# Editing a minibinder against YbeY

A tryptophan sits on a loop of the bacterial endoribonuclease YbeY, flanked in sequence by prolines, an isoleucine and a phenylalanine. This greasy stretch forms one end of the site for our 63-residue minibinder. All structures and outcomes here are model predictions, so experiments could show something different.

The target sequence is MSPSPLTSVLQITNPKTWAPFFVPTTPWLDHLLGTLSRHMSNYPRGQISFLFTSNRVIRRYNAQYRNIDKPTNVLAFPASSPIPSWTFLGDIVLGFEQILSESHDLQIDFAHHLTHMVIHGALHLMGFDHQTEAEMRIMRAHETKTLHQLGLSSPFSTP

The starting binder is EKVIDEEELGILMIPGLKNQYRQALSILKKLDKDSEDYKKLKKFLEEIEEIFKKNGINIKDVE

Computed backbone of the complex, before any changes:
């Protein structure tokens, strides 16, 4: 039984906002990342820092780092450690209100859509992107496989 | 699991920097002071300290 190559640190700015829907926890993140890493054994390992926050906060990150003054569901900030004995992959920021709105539009449970956004962000930190059709297909395949292993449907299950 | 204030994030920096600083400091204490890894990590810590300084963050509040 191999140790998980992905570990998490969790921060939340607005826990009372999340509470009626779903409160992110470290055991939950460890489960998601462990599931992802089981089929991703040849990919980067390390710590991922998570910030679960509001549209107000993620909008500011989006404006400063992507020059887009709008809220979004998830942002990924890749990073690397200066020394090989300490590994981390970067930061993921998740915006509550955008994710909630999207879960309503998709007619799926909030926790289901949030789980997908965590996986999406984690894949970005592992070096995946969706700039091209080929990249998008590969990234979506990993998202779908991980969601299915978690017992959840994928929005991409019909081409 | 940490609850942080949105006003604390009013200084717009990458959200994991405080945690990275704490972990780097913990690792630095275990490294041979003459090693290349010690030198690289100390420089990394100094770079984060400059970001804290520019943003009005007291290093003692992070440690």
């Amino acid at each position: 039984m191999s140790p998980s190559p992905l570990t998490s640190v969790l921060q939340i700015t607005n826990p009372k906002t999340w509470a009626p829907f779903f409160v992110p926890t470290t055991p939950w993140l460890d489960h998601l990342l462990g599931t992802l890493s089981r089929h991703m054994s040849n990919y980067p390992r390390g710590q991922i820092s998570f910030l679960f926050t509001s549209n107000r906060v993620i909008r500011r990150y989006n404006a400063q780092y992507r020059n887009i003054d709008k809220p979004t569901n998830v942002l990924a900030f890749p990073a690397s450690s200066p020394i090989p004995s300490w590994t981390f992959l970067g930061d993921i920021v998740l915006g509550f209100e955008q994710i909630l709105s999207e879960s309503h539009d998709l007619q799926i449970d909030f926790a289901h859509h949030l789980t997908h956004m965590v996986i999406h962000g984690a894949l970005h930190l592992m070096g995946f992107d969706h700039q091209t059709e080929a990249e998008m297909r590969i990234m979506r395949a990993h998202e779908t496989k991980t969601l299915h292993q978690l017992g959840l449907s994928s929005p991409f299950s019909t081409p | 699991e940490k609850v942080i204030d949105e006003e604390e994030l009013g200084i717009l920096m990458i959200p994991g920097l405080k945690n990275q600083y704490r972990q780097a400091l913990s690792i630095l204490k275990k490294l041979d002071k003459d090693s290349e890894d010690y030198k690289k990590l100390k420089k990394f810590l100094e770079e984060i300290e400059e970001i804290f300084k520019k943003n009005g963050i007291n290093i003692k509040d992070v440690e």

The binder begins with a long loop. Its first residues pair, backbone to backbone, with the target strand carrying L10 and I12. It then passes the target helix bearing R60, Y61, Q64 and Y65 and returns to the sheet near target L51 and D91. The binder's first and second helices follow, meeting the target loop that holds I83, F88 and that tryptophan, W86.

Each mutant is compared with the baseline, meaning the best design so far. Edits always refer to the binder.

## I14P

Binder I14, near the end of the long loop, rests against target Y65, F77 and D91. Placing I14P in the baseline shifts predicted binding favorably, and this mutant becomes the baseline.

The proline only grazes target Y61, Y65 and D91, so added contact cannot explain the gain. Proline restricts the backbone, and next to binder P15 it may hold the turn in a shape that suits the site.

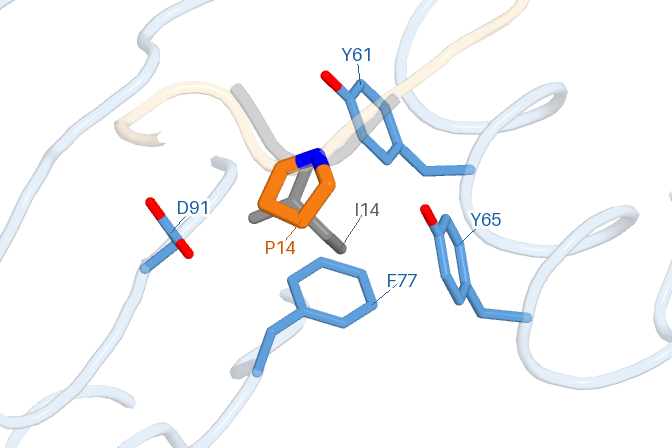
I14P with target Y61, Y65, F77 and D91; in the close-ups the old side chain is gray, the new one orange and target residues blue. Throughout, dashed lines are the polar contacts of just the one model drawn; some don't hold up in repeat predictions, and the text doesn't count them.

## I4V

Binder I4 leans on target Q11 while its backbone hydrogen-bonds to that of target I12. With I4V included, the binder is expected to track the baseline closely, and the edit is not kept.

Valine preserves both interactions. Both side chains are beta-branched and suit an extended strand, so isoleucine's extra carbon seems dispensable.

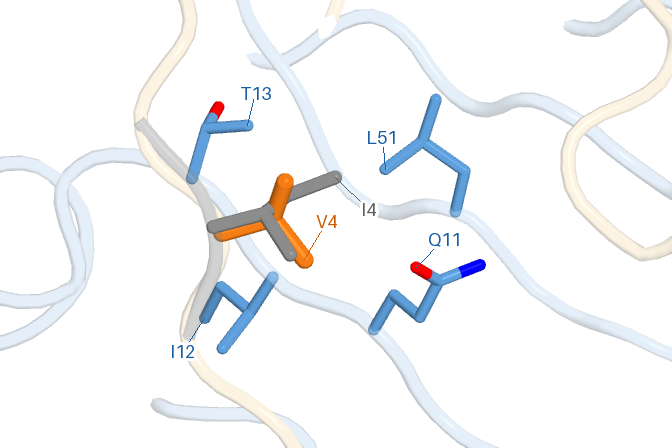
I4V with target Q11, I12, T13 and L51.

## K2I

Binder K2 pairs through its backbone with target L10 and I12. Adding K2I should make predicted binding no different, so the lysine stays.

The isoleucine forms no lasting contact with the target. Losing the pairing at no apparent cost suggests that this tip of the chain contributes little.

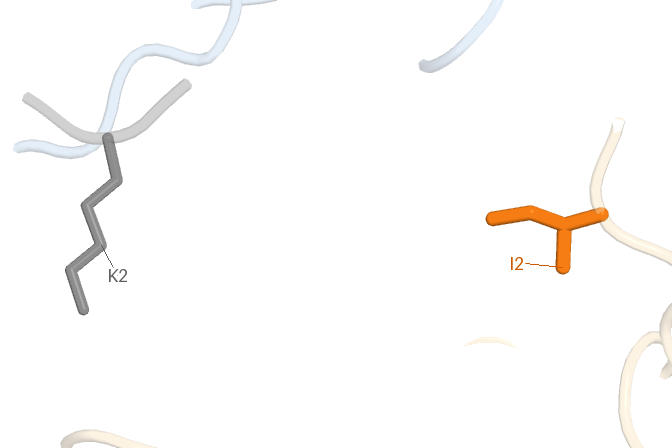
K2I, with the old binder laid onto the new pose and no target residue near enough to draw.

## N19I

Binder N19, in the first helix, hydrogen-bonds to target Q47. With N19I, the binder underperforms the baseline in the prediction, and we keep the asparagine.

Isoleucine settles against target V9 but cannot make the hydrogen bond, and binder F44 also loses touch with target F88. A hydrophobic contact here seems a poor exchange for an amide beside the target's glutamine.

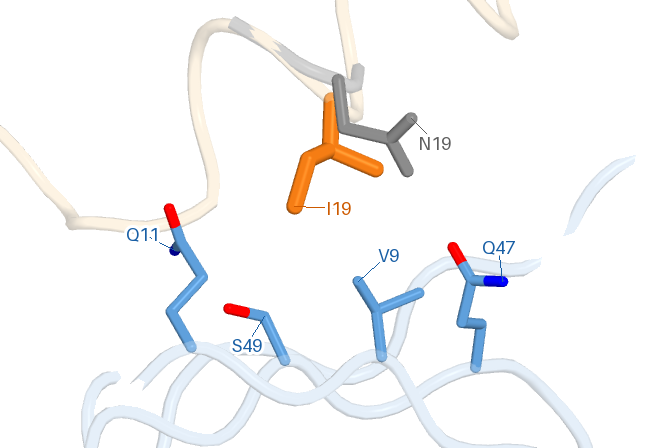
N19I with target V9, Q11, Q47 and S49.

## E6Q

Binder E6 lies against target T13 and V57, hydrogen-bonds to target N14 and S54, and forms a salt bridge with target R56. The E6Q mutant is computed to perform on par with the baseline and is set aside.

Glutamine keeps none of these contacts reliably, and binder E1 and K2 also let go of the target strand. The contacts do not explain so neutral a result, though exposed salt bridges often yield little because water solvates both partners well.

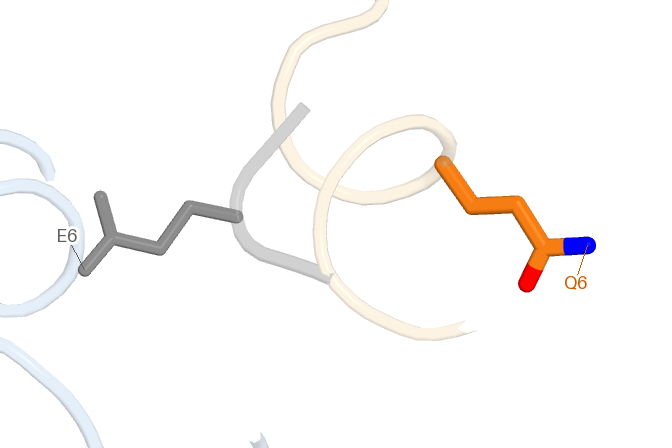
E6Q, with the old binder superposed on the new pose and no target residue close enough to show.

## I11F

Binder I11 sits in the long loop, just brushing target R60. Placed in the baseline, I11F moves predicted binding in a favorable direction and is carried forward.

The phenylalanine lies against target V57, R60 and Y61. Its ring probably covers a face of the target helix that isoleucine could hardly reach. The gain comes despite lost hydrogen bonds from binder E6, L12 and N19 to target S54, Q64 and Q47, respectively, so the N19 bond is evidently not essential.

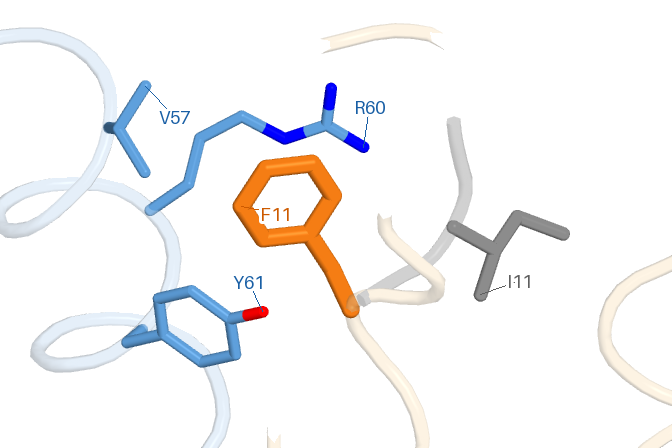
I11F with target V57, R60 and Y61.

## G10W

Binder G10 makes only glancing contact with target Y61. As long as G10W is included, the binder is expected to underperform the baseline, so glycine remains.

The tryptophan likewise only skims Y61, and the return of hydrogen bonds from binder E6 to target S54 and binder N19 to target Q47 does not compensate. The loop may need backbone angles that come easily only to glycine.

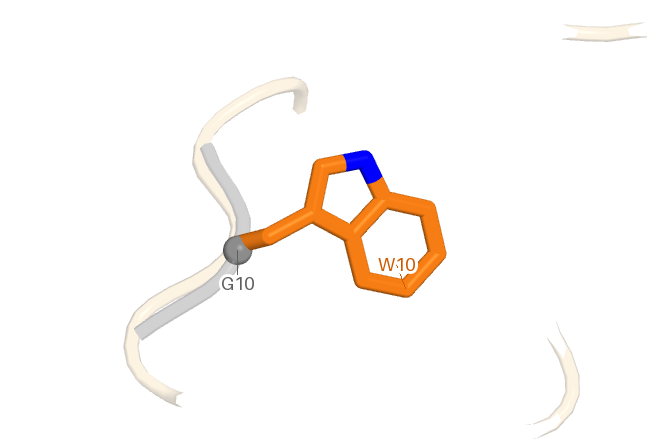
G10W, with no target residue near enough to draw.

## M13L

Binder M13 hydrogen-bonds through its backbone to target Y65. Adding M13L should weaken predicted binding, and the edit is dropped.

The backbone bond switches to target Y61, while binder L12 picks up one to Y65 and binder E6 regains target S54. Nothing here clearly explains the decline; branched leucine may seat the loop less comfortably than flexible methionine.

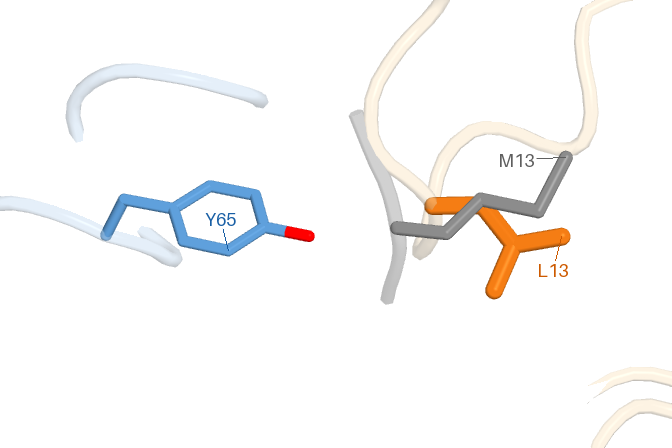
M13L with target Y65.

## I27V

Binder I27, in the first helix, presses against target W86. Assessed with I27V, the binder falls short of the baseline in computed binding, so isoleucine stays.

Valine still reaches W86, but probably covers less of its broad ring. The same trimming that is neutral at binder position 4 carries a cost here, suggesting a closer fit around the tryptophan.

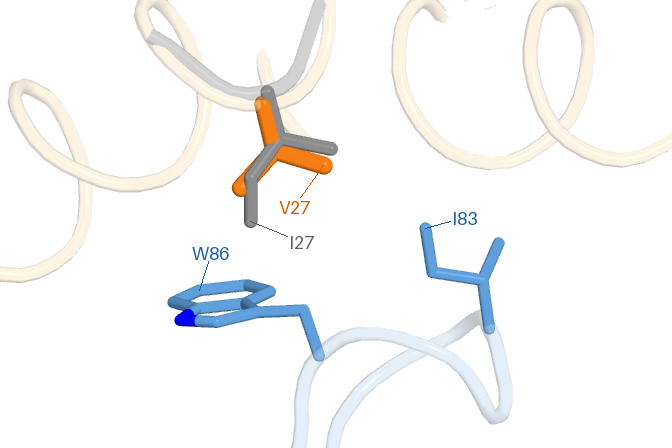
I27V with target I83 and W86.

## I4T, L9E and L41R

Binder I4 touches target Q11 and T13 and pairs with target I12. Binder L9 rests on target L51, and L41, in the second helix, meets target I83 and W86. The mutant combining I4T, L9E and L41R is predicted to perform far worse than the baseline and is discarded.

It cannot be placed on the target with confidence, so there are no new contacts to read. Putting charges where leucines meet hydrophobic surfaces is a plausible cause, but no single edit can be blamed.

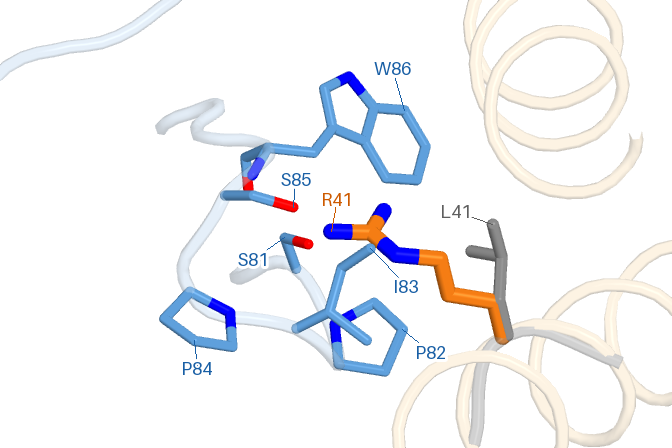
L41R, with the mutant laid onto the earlier design's pose, and target S81, P82, I83, P84, S85 and W86.

## V3Q

Binder V3 nestles against target I12 and P15. Introducing V3Q shifts predicted binding unfavorably, and the baseline stands.

Glutamine finds no stable partner. Binder I4, L9 and F11 lose contact with target Q11, L51 and V57, respectively, while binder L12 gains contact with the target helix. The valine may be a small hydrophobic anchor that positions the loop beyond it.

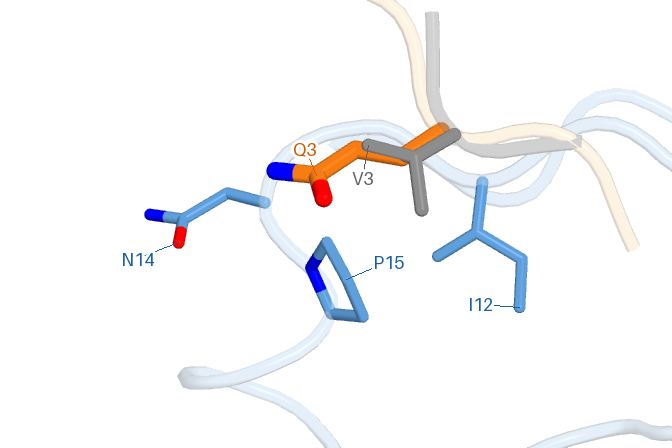
V3Q with target I12, N14 and P15.

## I48S

Binder I48, in the second helix, has no persistent contact with the target. With I48S included, the binder is predicted to outbind the baseline, and this mutant takes its place.

Serine does not engage the target either. The visible change is a new backbone hydrogen bond from binder G10 to target Y61. The effect is presumably indirect, perhaps through how the helices settle, and the contacts leave it largely unexplained.

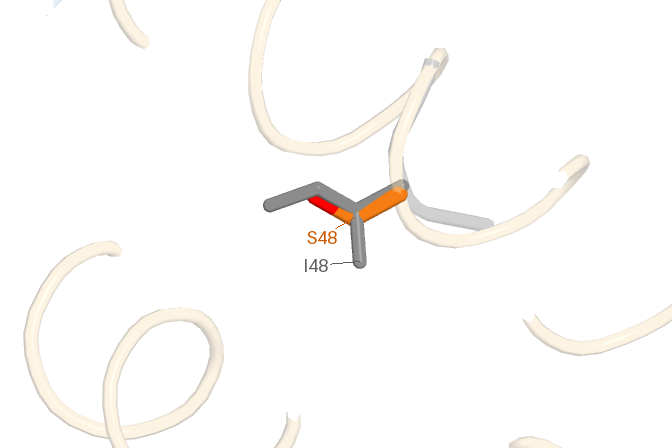
I48S, with no target residue close enough to show.

## E1N, Q23I and F44I

Binder E1 touches target T26. Binder Q23 hydrogen-bonds to target Q47 and W86 and lies against the tryptophan, while binder F44 contacts target P82, W86 and F88. Adding E1N, Q23I and F44I together should make predicted binding far weaker, and none is kept.

Binder N1 meets target L10 and hydrogen-bonds to the backbone of target T26. Binder I23 touches target Q47 and F88 without hydrogen bonds, and binder I44 retains only target P82. Binder G10 and L12 also lose contacts with the target helix. Both helix positions have let go of W86, a likely cause, although the edits are not separated.

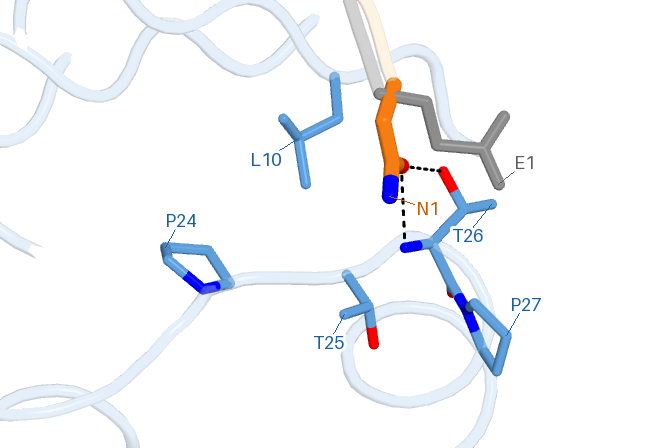
E1N with target L10, P24, T25, T26 and P27.

## D37F

Binder D37, in the second helix, sits against target I83. With D37F, the binder is modelled to underperform the baseline by a wide margin, so aspartate stays.

The ring reaches target I83 and P84, but binder F44 loses target F88 and binder P15 loses its backbone hydrogen bond to target Q11. The extra bulk may lever the binder out of position, so an added hydrophobic contact can be a net loss.

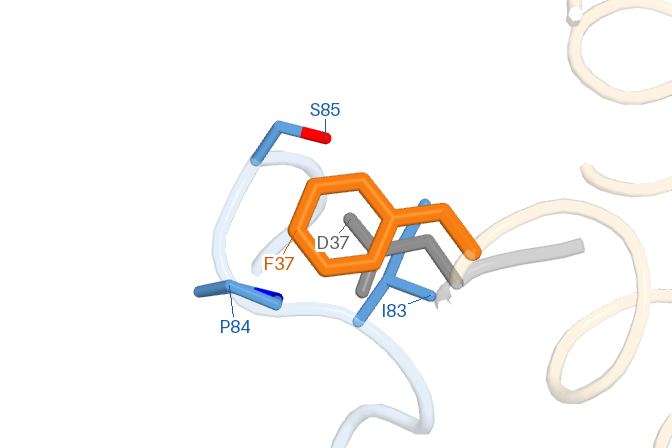
D37F with target I83, P84 and S85.

## F11Y, L12F and Q20L

Binder F11 covers target V57, R60 and Y61, binder L12 touches target Q64, and binder Q20 lies against target W86 and F88. The mutant carrying F11Y, L12F and Q20L is computed to perform better than the baseline, and all of these edits are adopted.

Binder Y11 hydrogen-bonds to target R60 and rests against R60 and Q64. Binder F12 lies on Q64 and bonds to it through the backbone. Binder L20 keeps the same aromatic neighbors, which should suit leucine better than a polar amide. Elsewhere, the backbone bond from binder G10 moves from target Y61 to R60, binder K40 reaches target P82, and binder P15 loses target V93. The credit belongs to the set.

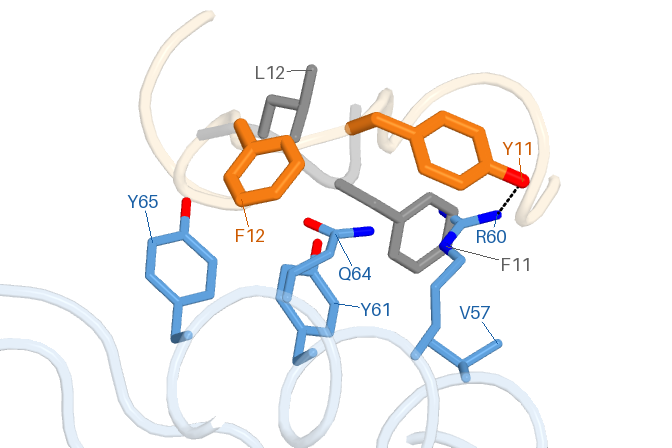
F11Y and L12F with target V57, R60, Y61, Q64 and Y65.

## F12N, M13L and Q23R

Binder F12 holds target Q64 by packing and a backbone hydrogen bond, binder M13 bonds to target Y65, and binder Q23 bridges target Q47 and W86. Placed in the baseline, F12N, M13L and Q23R shift predicted binding sharply for the worse and are rejected.

Binder N12 and L13 merely brush the target helix, and binder G10 loses its bond to target R60. Binder R23 still touches W86 but lacks the glutamine's hydrogen bonds, and binder P15 trades target L51 for F77 and V93. M13L is already unfavorable alone in an earlier baseline and may contribute, but the shares are unknown.

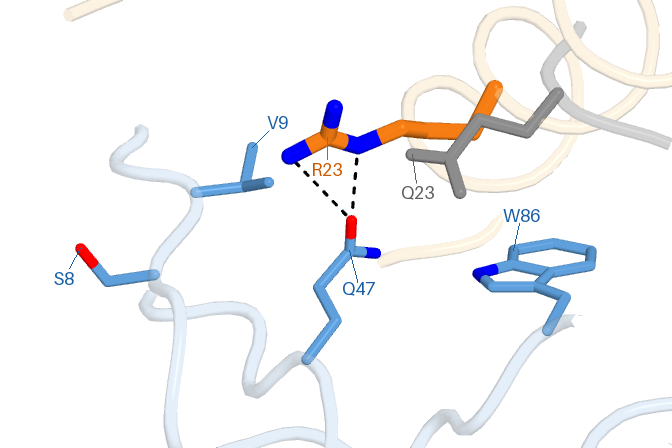
Q23R with target S8, V9, Q47 and W86.

## The resulting design

The best design carries I11Y (by way of phenylalanine), L12F, I14P, Q20L and I48S. Its predicted binding is far better than that of the start, and its interface is modelled with confidence.

Its sequence is EKVIDEEELGYFMPPGLKNLYRQALSILKKLDKDSEDYKKLKKFLEESEEIFKKNGINIKDVE

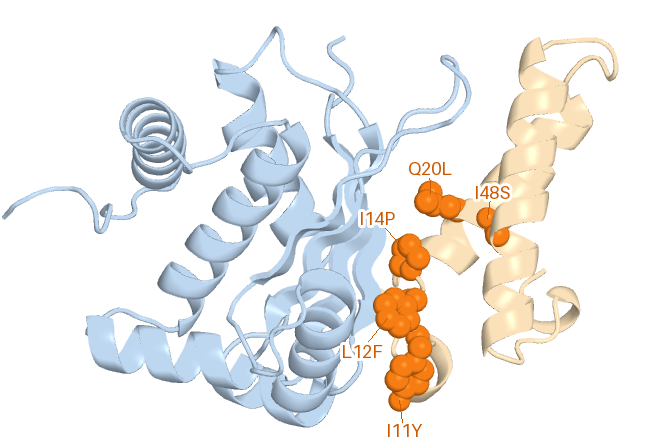
The final complex, with the target pale blue, the binder pale orange and side chains that differ from the start as orange spheres.

## What YbeY wants from a binder

Around target W86, I83 and F88, the predictions favor close hydrophobic cover from binder L20, A24, I27, L41 and F44, with Q23 hydrogen-bonding to target Q47 and W86. Only I27 is tested alone, so support for the others rests on contacts and combined edits.

Along the target helix, they favor an aromatic ring at binder position 11, glycine at 10, methionine at 13 and proline at 14. Phenylalanine at 12 belongs to a favorable combination, and binder P15 sits against target L51, Y61 and D91. At the target strand, binder position 3 prefers valine to glutamine and position 4 accepts isoleucine or valine, while positions 2 and 6 tolerate the changes tried. Away from the interface, serine at 48 helps for unclear reasons.

The predictions argue against a large ring at binder position 10 or 37, isoleucine at 19, and thinning the cover over W86. Charges at 9 and 41 and replacements for Q23 also look risky, though they appear only alongside other edits.